Minibinder variants against alkaline shock protein 23

The target is alkaline shock protein 23, from the Terrabacteria group.

Target sequence: MDTKTKTPFGGITISEEAIASAAVEAATSCYGVIGIANQPPKSWLREIFNVDPEPGVVVKKKSGSWHVSLYLNVMYGLKLTEIISAVQDQVKYSLEKTFDIKFKAINIFIVGVEER

Starting binder sequence: GSTRILDLDPDLAADASEDNYAIFLAAKQDGETRYSVAYRRGGETRNIRDLQAEDVSVVRVDGRRMLRVRLAD

Predicted starting complex, target first:
């Protein structure tokens, strides 16, 4: 569902696809992120988190605010919470700057840890 | 109370068995971050919520990377 938001460049129709692409770019730019998960999440995740698990990224608008979930593979040897914090900050900053919108929730799922 | 250590396989690869993998969630909402670990073992699914940041780490156990969760009793 698209949301129209006024920006310095005039009115722009915001789509979940545009937000998802920007979130992926922001997350993968962060140190320690290997990439976005490219396998379907296990169906039991729906039961635990009450969300529709999809590969990579999920973007939803709820009550005028945006919720983003990212499924990441990360590097071994780093503190998970430092990677997560940097990703959450970068994603929030990039999306709110790019789309001039507010994000209520930025959820990070670590689904793999790799050596690089 | 005592501290328990739970070591889980953090790999959600398509080939991973249902019995030995986990997902670490950091959910940030309204400026507050909540940590949890969901895992599946023996067909049973569990969700460990309200973890602190220092309760979750990645360690090497017997040559394998494991998601380590520290639990307080």
């Amino acid at each position: 569902m698209d949301t129209k938001t006024k920006t310095p460049f005039g009115g722009i129709t915001i789509s979940e696809e545009a937000i998802a692409s920007a979130a992926v770019e922001a997350a993968t730019s962060c140190y320690g992120v290997i990439g976005i998960a490219n396998q379907p999440p296990k169906s039991w995740l729906r039961e635990i988190f009450n969300v529709d698990p999809e590969p990579g990224v999920v973007v939803k608008k709820k009550s005028g605010s945006w919720h983003v979930s990212l499924y990441l593979n990360v590097m071994y040897g780093l503190k998970l919470t430092e990677i997560i914090s940097a990703v959450q900050d970068q994603v929030k900053y990039s999306l709110e700057k790019t789309f001039d919108i507010k994000f209520k929730a930025i959820n990070i799922f670590i689904v793999g840890v790799e050596e690089r | 109370g005592s501290t328990r250590i739970l070591d889980l396989d953090p790999d959600l690869a398509a080939d991973a068995s249902e019995d030995n993998y986990a997902i670490f969630l950091a959910a940030k909402q309204d400026g507050e971050t909540r940590y949890s670990v969901a895992y599946r073992r023996g067909g049973e699914t569990r969700n460990i919520r309200d973890l602190q940041a220092e309760d979750v780490s990645v360690v090497r156990v017997d040559g394998r990377r494991m998601l380590r969760v520290r639990l307080a009793d």

All structures and binding outcomes described here are computed, and none comes from an experiment.

1. What does S36V/Y39W/R65Q do to the starting binder? S36 and Y39 graze target F49 and W44, while R65 contacts target Y76 and V113 and forms a salt bridge with E115. Prediction: The mutant scores below the starting sequence. It cannot be placed reliably on the target. Losing the charge pair may contribute, but no swap is tested alone.

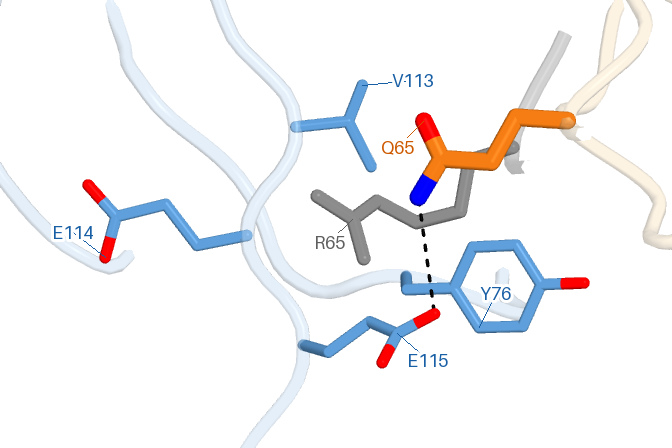
R65Q beside target Y76, V113 and E115, with the old side chain gray, the new one orange and target residues blue. These views use one predicted model apiece and draw its polar contacts as dashes; only those that persist from model to model count as bonds in the text.

2. How does T33S/V58I fare, when binder T33 brushes target Q88 and V58 rests against target Y76, L80 and V113? Prediction: Predicted affinity is lower. The binding mode is uncertain, so crowding by the larger isoleucine is only a possible explanation.

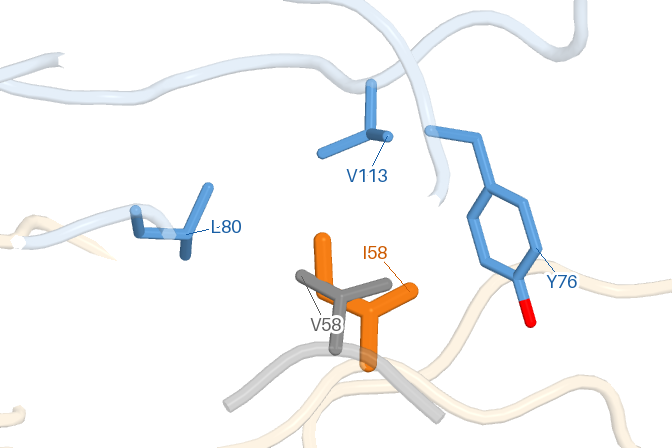
V58I beside target Y76, L80 and V113.

3. What follows from I23V/K28R/N47S? In binder strand 2, I23 touches target L45, F109 and V111, and K28 meets target Q88, D89 and I106. In strand 4, N47 touches target I48. Prediction: This mutant is predicted to bind far more tightly and becomes the parent sequence. V23 and S47 keep the old contacts. R28 retains the D89 salt bridge and adds hydrogen bonds to target S85 and Q88, while binder R49 gains one to the target I48 backbone. Arginine's broad hydrogen-bonding group plausibly helps, though the swaps share the credit.

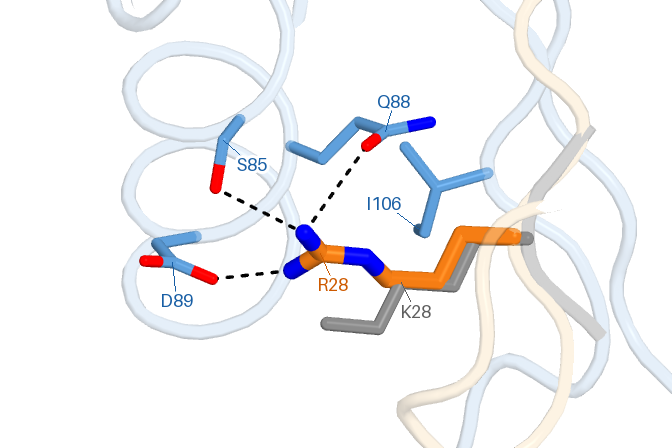
K28R beside target S85, Q88, D89 and I106.

4. Where does P10S/L25F/A38L rank? Binder P10 touches target G112, L25 lies against target F49 and F109, and A38 meets target W44, I48 and F49. Prediction: It is a poorer predicted binder than the parent sequence. S10 only grazes target V113, F25 adds target N107, and L38 keeps the same partners. Binder L8 loses target I110, V111 and V113, so the swaps may shift how the binder sits.

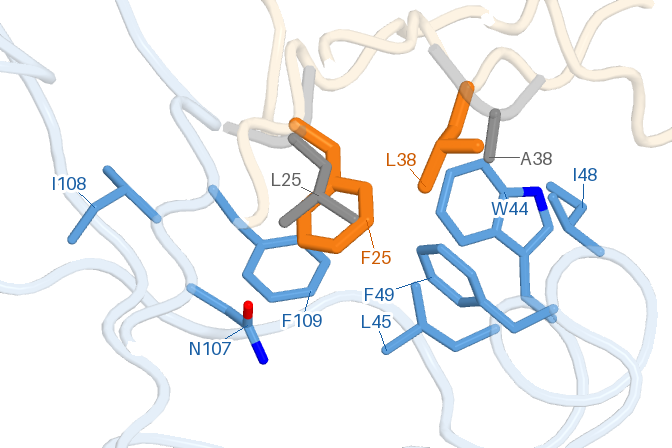
L25F and A38L beside target W44, I48, F49, N107 and F109.

5. What happens with L8V/D30Q, when binder L8 lies along target I110 to V113 and D30 lightly touches target K104? Prediction: Predicted affinity is much lower. No dependable complex emerges. Valine may be too short to reach the target strand, although the loop swap could also matter.

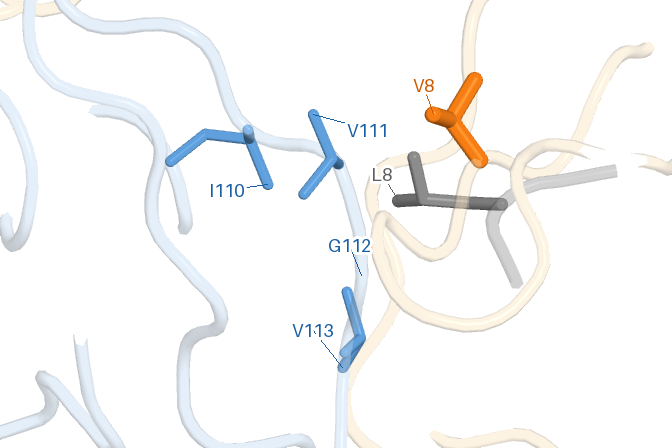
L8V laid onto the parent sequence's pose, beside target I110 to V113.

6. What is the effect of T45W alone, at a strand 4 position that touches target W44 and I48? Prediction: The swap is expected to reduce affinity sharply. The mutant's placement is unresolved, but an indole ring is probably too bulky against this target helix.

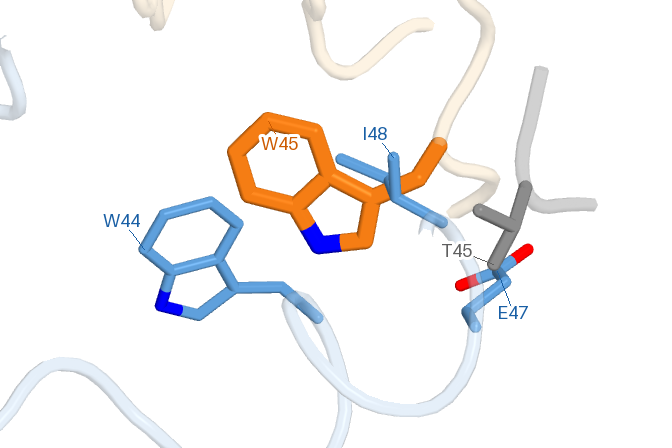
T45W beside target W44, E47 and I48.

7. How does R60H compare, given that this strand 5 arginine forms a salt bridge with target E115? Prediction: It scores far below the parent sequence. H60 hydrogen-bonds to target Y76 and E115, but the salt bridge disappears, as does most of binder L8's packing. A shorter, largely neutral histidine seems a poor substitute for the positive charge.

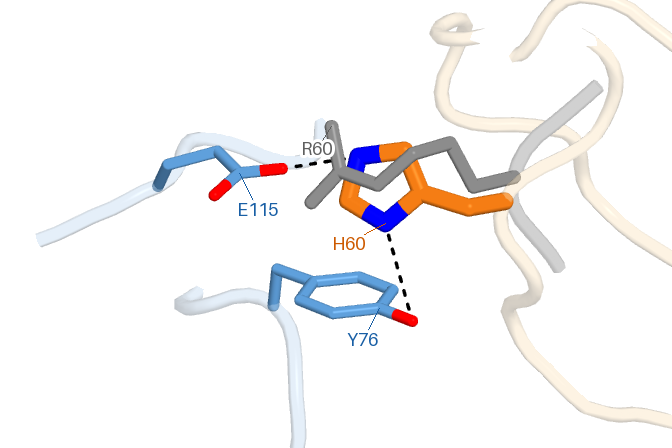
R60H beside target Y76 and E115.

8. What comes of P10T/A26N/Q29D? Binder P10 and Q29 touch target G112 and K104, respectively. A26 sits against target I84, its backbone bonded to target Q88 and I108. Prediction: The mutant is predicted to bind much more weakly. With no trustworthy pose, the causes are conjecture: asparagine may not fit the tight, nonpolar site that alanine occupies.

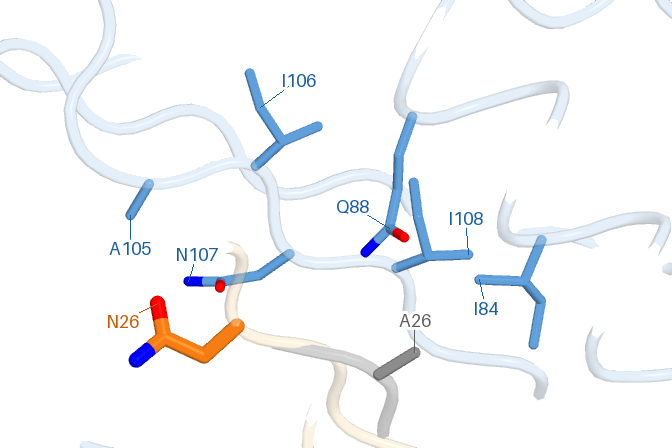
A26N laid onto the parent sequence's pose, beside target I84, Q88 and I108.

9. What about L8Y/A38L/R60F? Binder L8 covers target I110 to V113, A38 meets target W44, I48 and F49, and R60 pairs with target E115. Prediction: This is a far poorer predicted binder. Its contacts cannot be assigned, but phenylalanine cannot form a salt bridge, which fits the result for R60H. The added bulk elsewhere may also hurt.

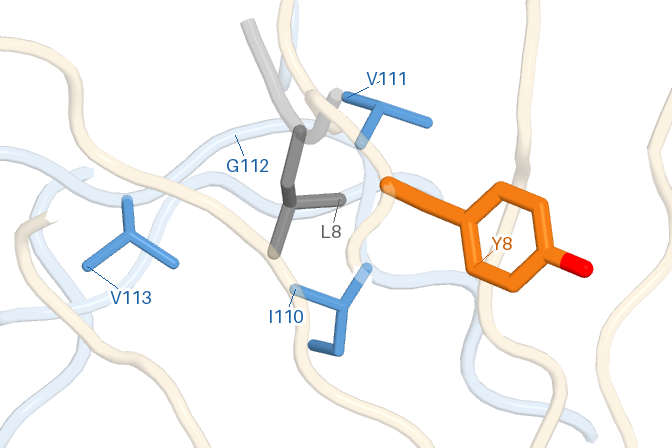
L8Y laid onto the parent sequence's pose, beside target I110 to V113.

10. How does the binder respond to F24M/R40F/T45Y? Its F24 nestles among target L80, I84 and I110, R40 touches target W44, and T45 touches target W44 and I48. Prediction: Predicted affinity is far lower. No clear binding mode is found. Removing the ring at position 24 may leave a gap, and Y45 may crowd the helix, as suspected for T45W.

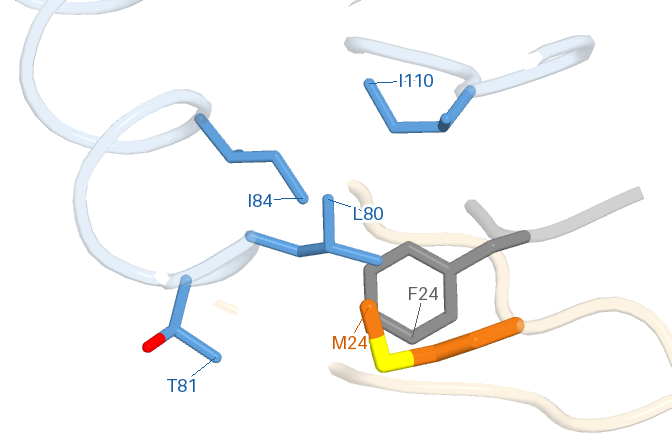
F24M beside target L80, T81, I84 and I110.

11. What does D9M/R28V change, when binder D9 skims target V111 and R28 bonds to target S85, Q88, D89 and I106? Prediction: The pair is expected to reduce affinity. M9 makes no lasting contact, and V28 touches target A105 and forms a backbone hydrogen bond with target N107. Loss of arginine's polar network is a likely cause, though binder L8 also loses packing.

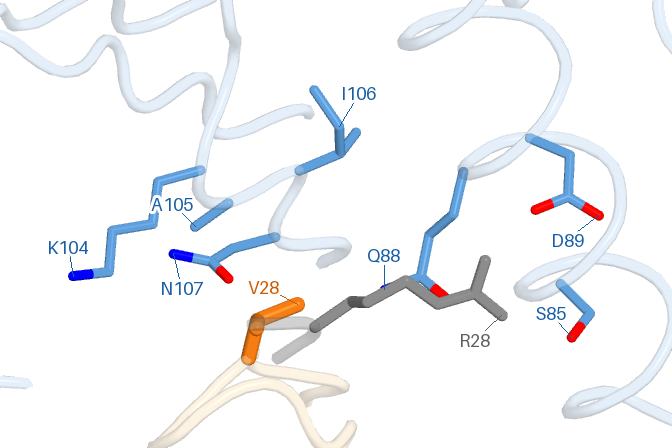
R28V beside target S85, Q88, D89, A105 and N107.

12. Where does A38S/L67W land? Binder A38 faces target W44, I48 and F49, while L67, in strand 6, just reaches target L80. Prediction: It scores far below the parent sequence. S38 loses target W44, W67 meets target I110 and V113, and binder L8 loses those same partners. Serine may suit the nonpolar patch poorly, or tryptophan may displace its neighbours.

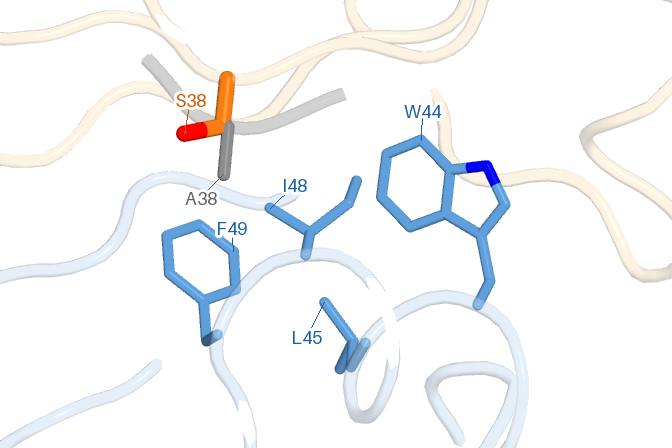
A38S beside target W44, L45, I48 and F49.

13. What do the loop swaps P10L/D11N do, when P10 touches target G112 and D11 has no stable partner? Prediction: They are expected to enhance affinity, and the mutant becomes the parent sequence. L10 lies against target I110 and V111, and N11 grazes V111. Binder L12 gains target V111 and R65 gains a salt bridge with target E115, while L8 loses most of its contacts. The new leucine may take over that nonpolar packing, though its effect is not isolated.

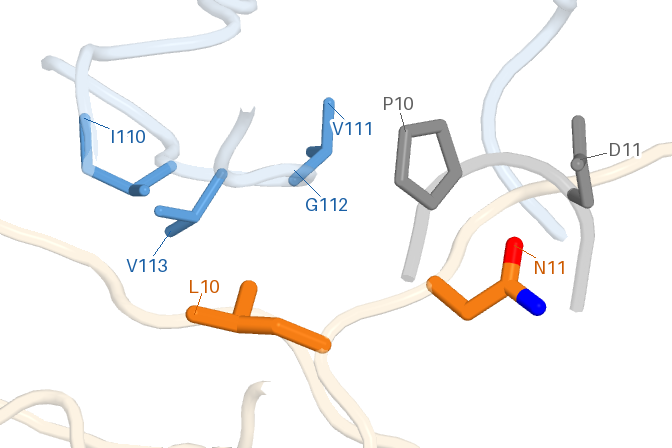
P10L and D11N beside target I110 to V113, with the old binder laid onto the new pose.

14. How does Y39G/A53Q perform, when binder Y39 brushes target W44 and A53 rests on target T81? Prediction: It is predicted to bind far more weakly. G39 still brushes W44 and Q53 adds a hydrogen bond to T81, so the contacts do not explain the drop. Flexible glycine may destabilize binder strand 3.

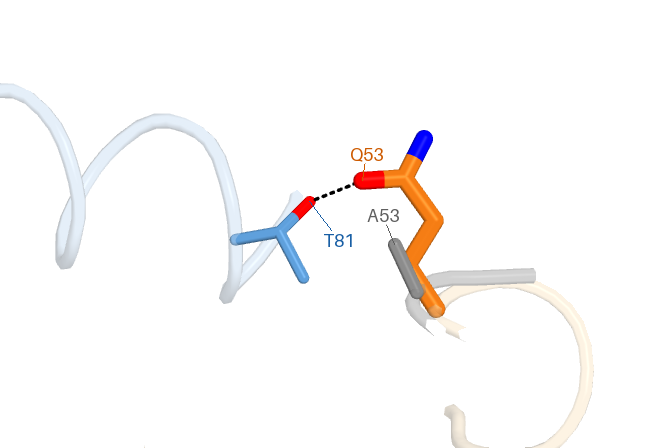
A53Q beside target T81.

15. What results from Q29Y/R65K? Binder Q29 touches target K104, and R65, in strand 6, engages target Y76, V113 and E115. Prediction: Predicted affinity is about the same, and the parent sequence stays. Y29 keeps the K104 contact. K65 still touches Y76 and V113 but lacks arginine's hydrogen bond and salt bridge, suggesting that these are dispensable here or that Y29 compensates.

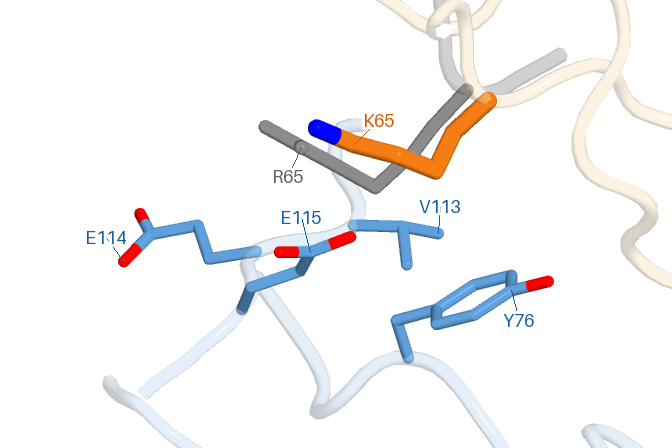
R65K beside target Y76, V113 and E115.

16. What is expected of N11M/F24D/Q29Y? Binder N11 grazes target V111, F24 packs among target L80, T81, I84 and I110, and Q29 touches target K104. Prediction: The mutant is a much poorer predicted binder. It has no reliable docked structure. Burying charged aspartate in a nonpolar pocket is the likeliest cause, especially as Q29Y appears tolerated in mutant 15.

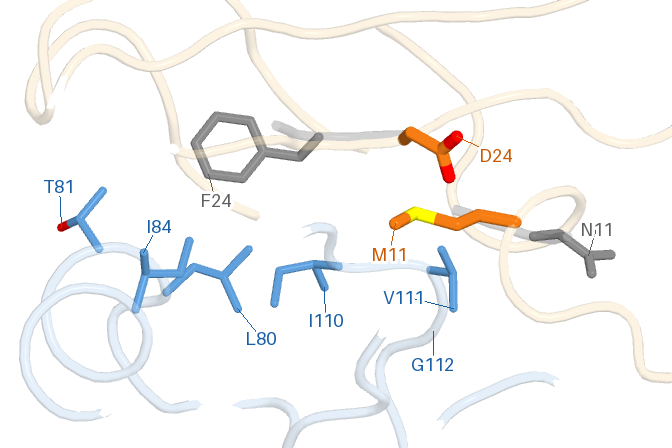
F24D and N11M beside target L80, I84, I110 and V111.

17. How does A13Q/R65K rank, when loop residue A13 has no regular target contact and R65 meets target Y76, V113 and E115? Prediction: It scores about level with the parent sequence, which is retained. Q13 finds no steady partner, and K65 keeps the packing and the E115 salt bridge, though not the hydrogen bond to V113. Binder Y21 loses target K42. Lysine again seems an adequate replacement.

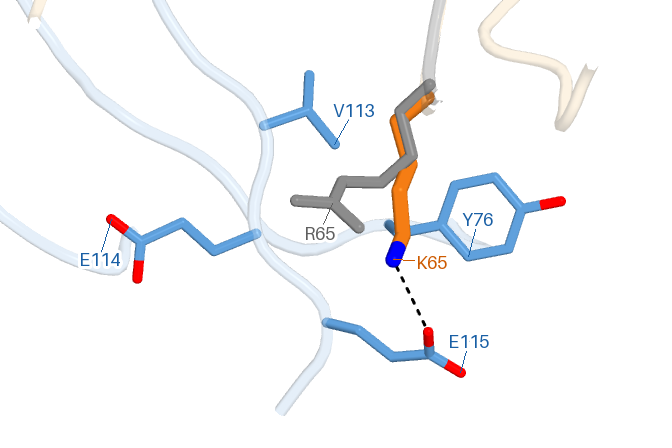
R65K beside target Y76, V113, E114 and E115.

18. What does Y21R do alone, at a strand 2 position that lies against target K42 and W44? Prediction: Predicted affinity is higher, and the swap is kept. R21 only grazes W44, so its direct contacts do not account for the gain.

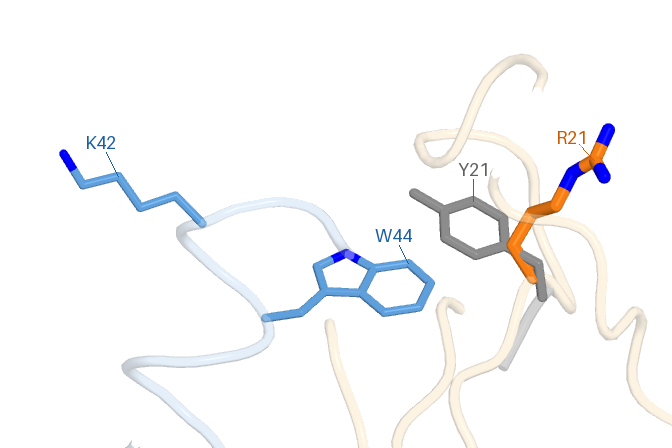
Y21R beside target K42 and W44.

Mutant 18 ranks best overall. It carries P10L/D11N/Y21R/I23V/K28R/N47S, has a confidently modelled interface, and is predicted to bind far more tightly than the starting binder.

Final sequence: GSTRILDLDLNLAADASEDNRAVFLAARQDGETRYSVAYRRGGETRSIRDLQAEDVSVVRVDGRRMLRVRLAD

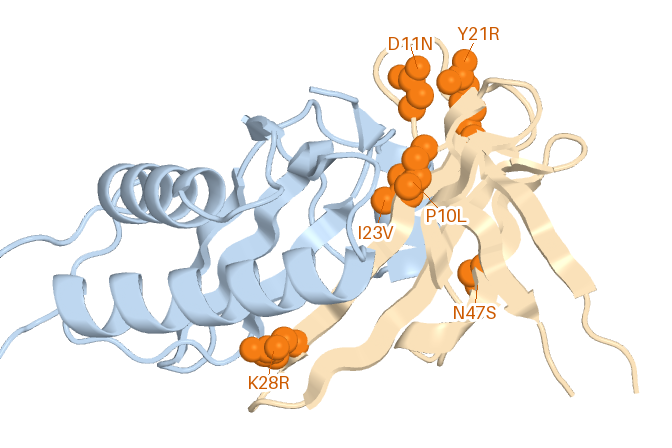
The final complex, with the target pale blue, the binder pale orange and side chains that differ from the start as orange spheres.

What does this target want from a binder? The predictions favor a strand that pairs with the target's own, through backbone hydrogen bonds from binder F24, A26 and R28 to target I110, I108 and I106. Along it, they favor phenylalanine at 24 against target L80, I84 and I110, a small residue at 26, and nonpolar V23 and L25 against target F49 and F109. Arginine suits position 28, where it reaches target S85, Q88 and D89.

Around that strand, the favored binder has leucines at 10 and 12 against the target's I110 to V113 stretch, and compact A38 and T45 facing the target helix that carries W44, I48 and F49. Arginine is preferred at 60, opposite target E115, while either arginine or lysine appears to serve at 65. Arginine also outranks tyrosine at 21, for no evident contact reason.

The predictions argue most directly against tryptophan at binder position 45 and histidine at 60. From combined swaps, and so less certainly, they also discourage replacing F24, enlarging A26 or A38, placing valine at 28, and putting glycine in strand 3.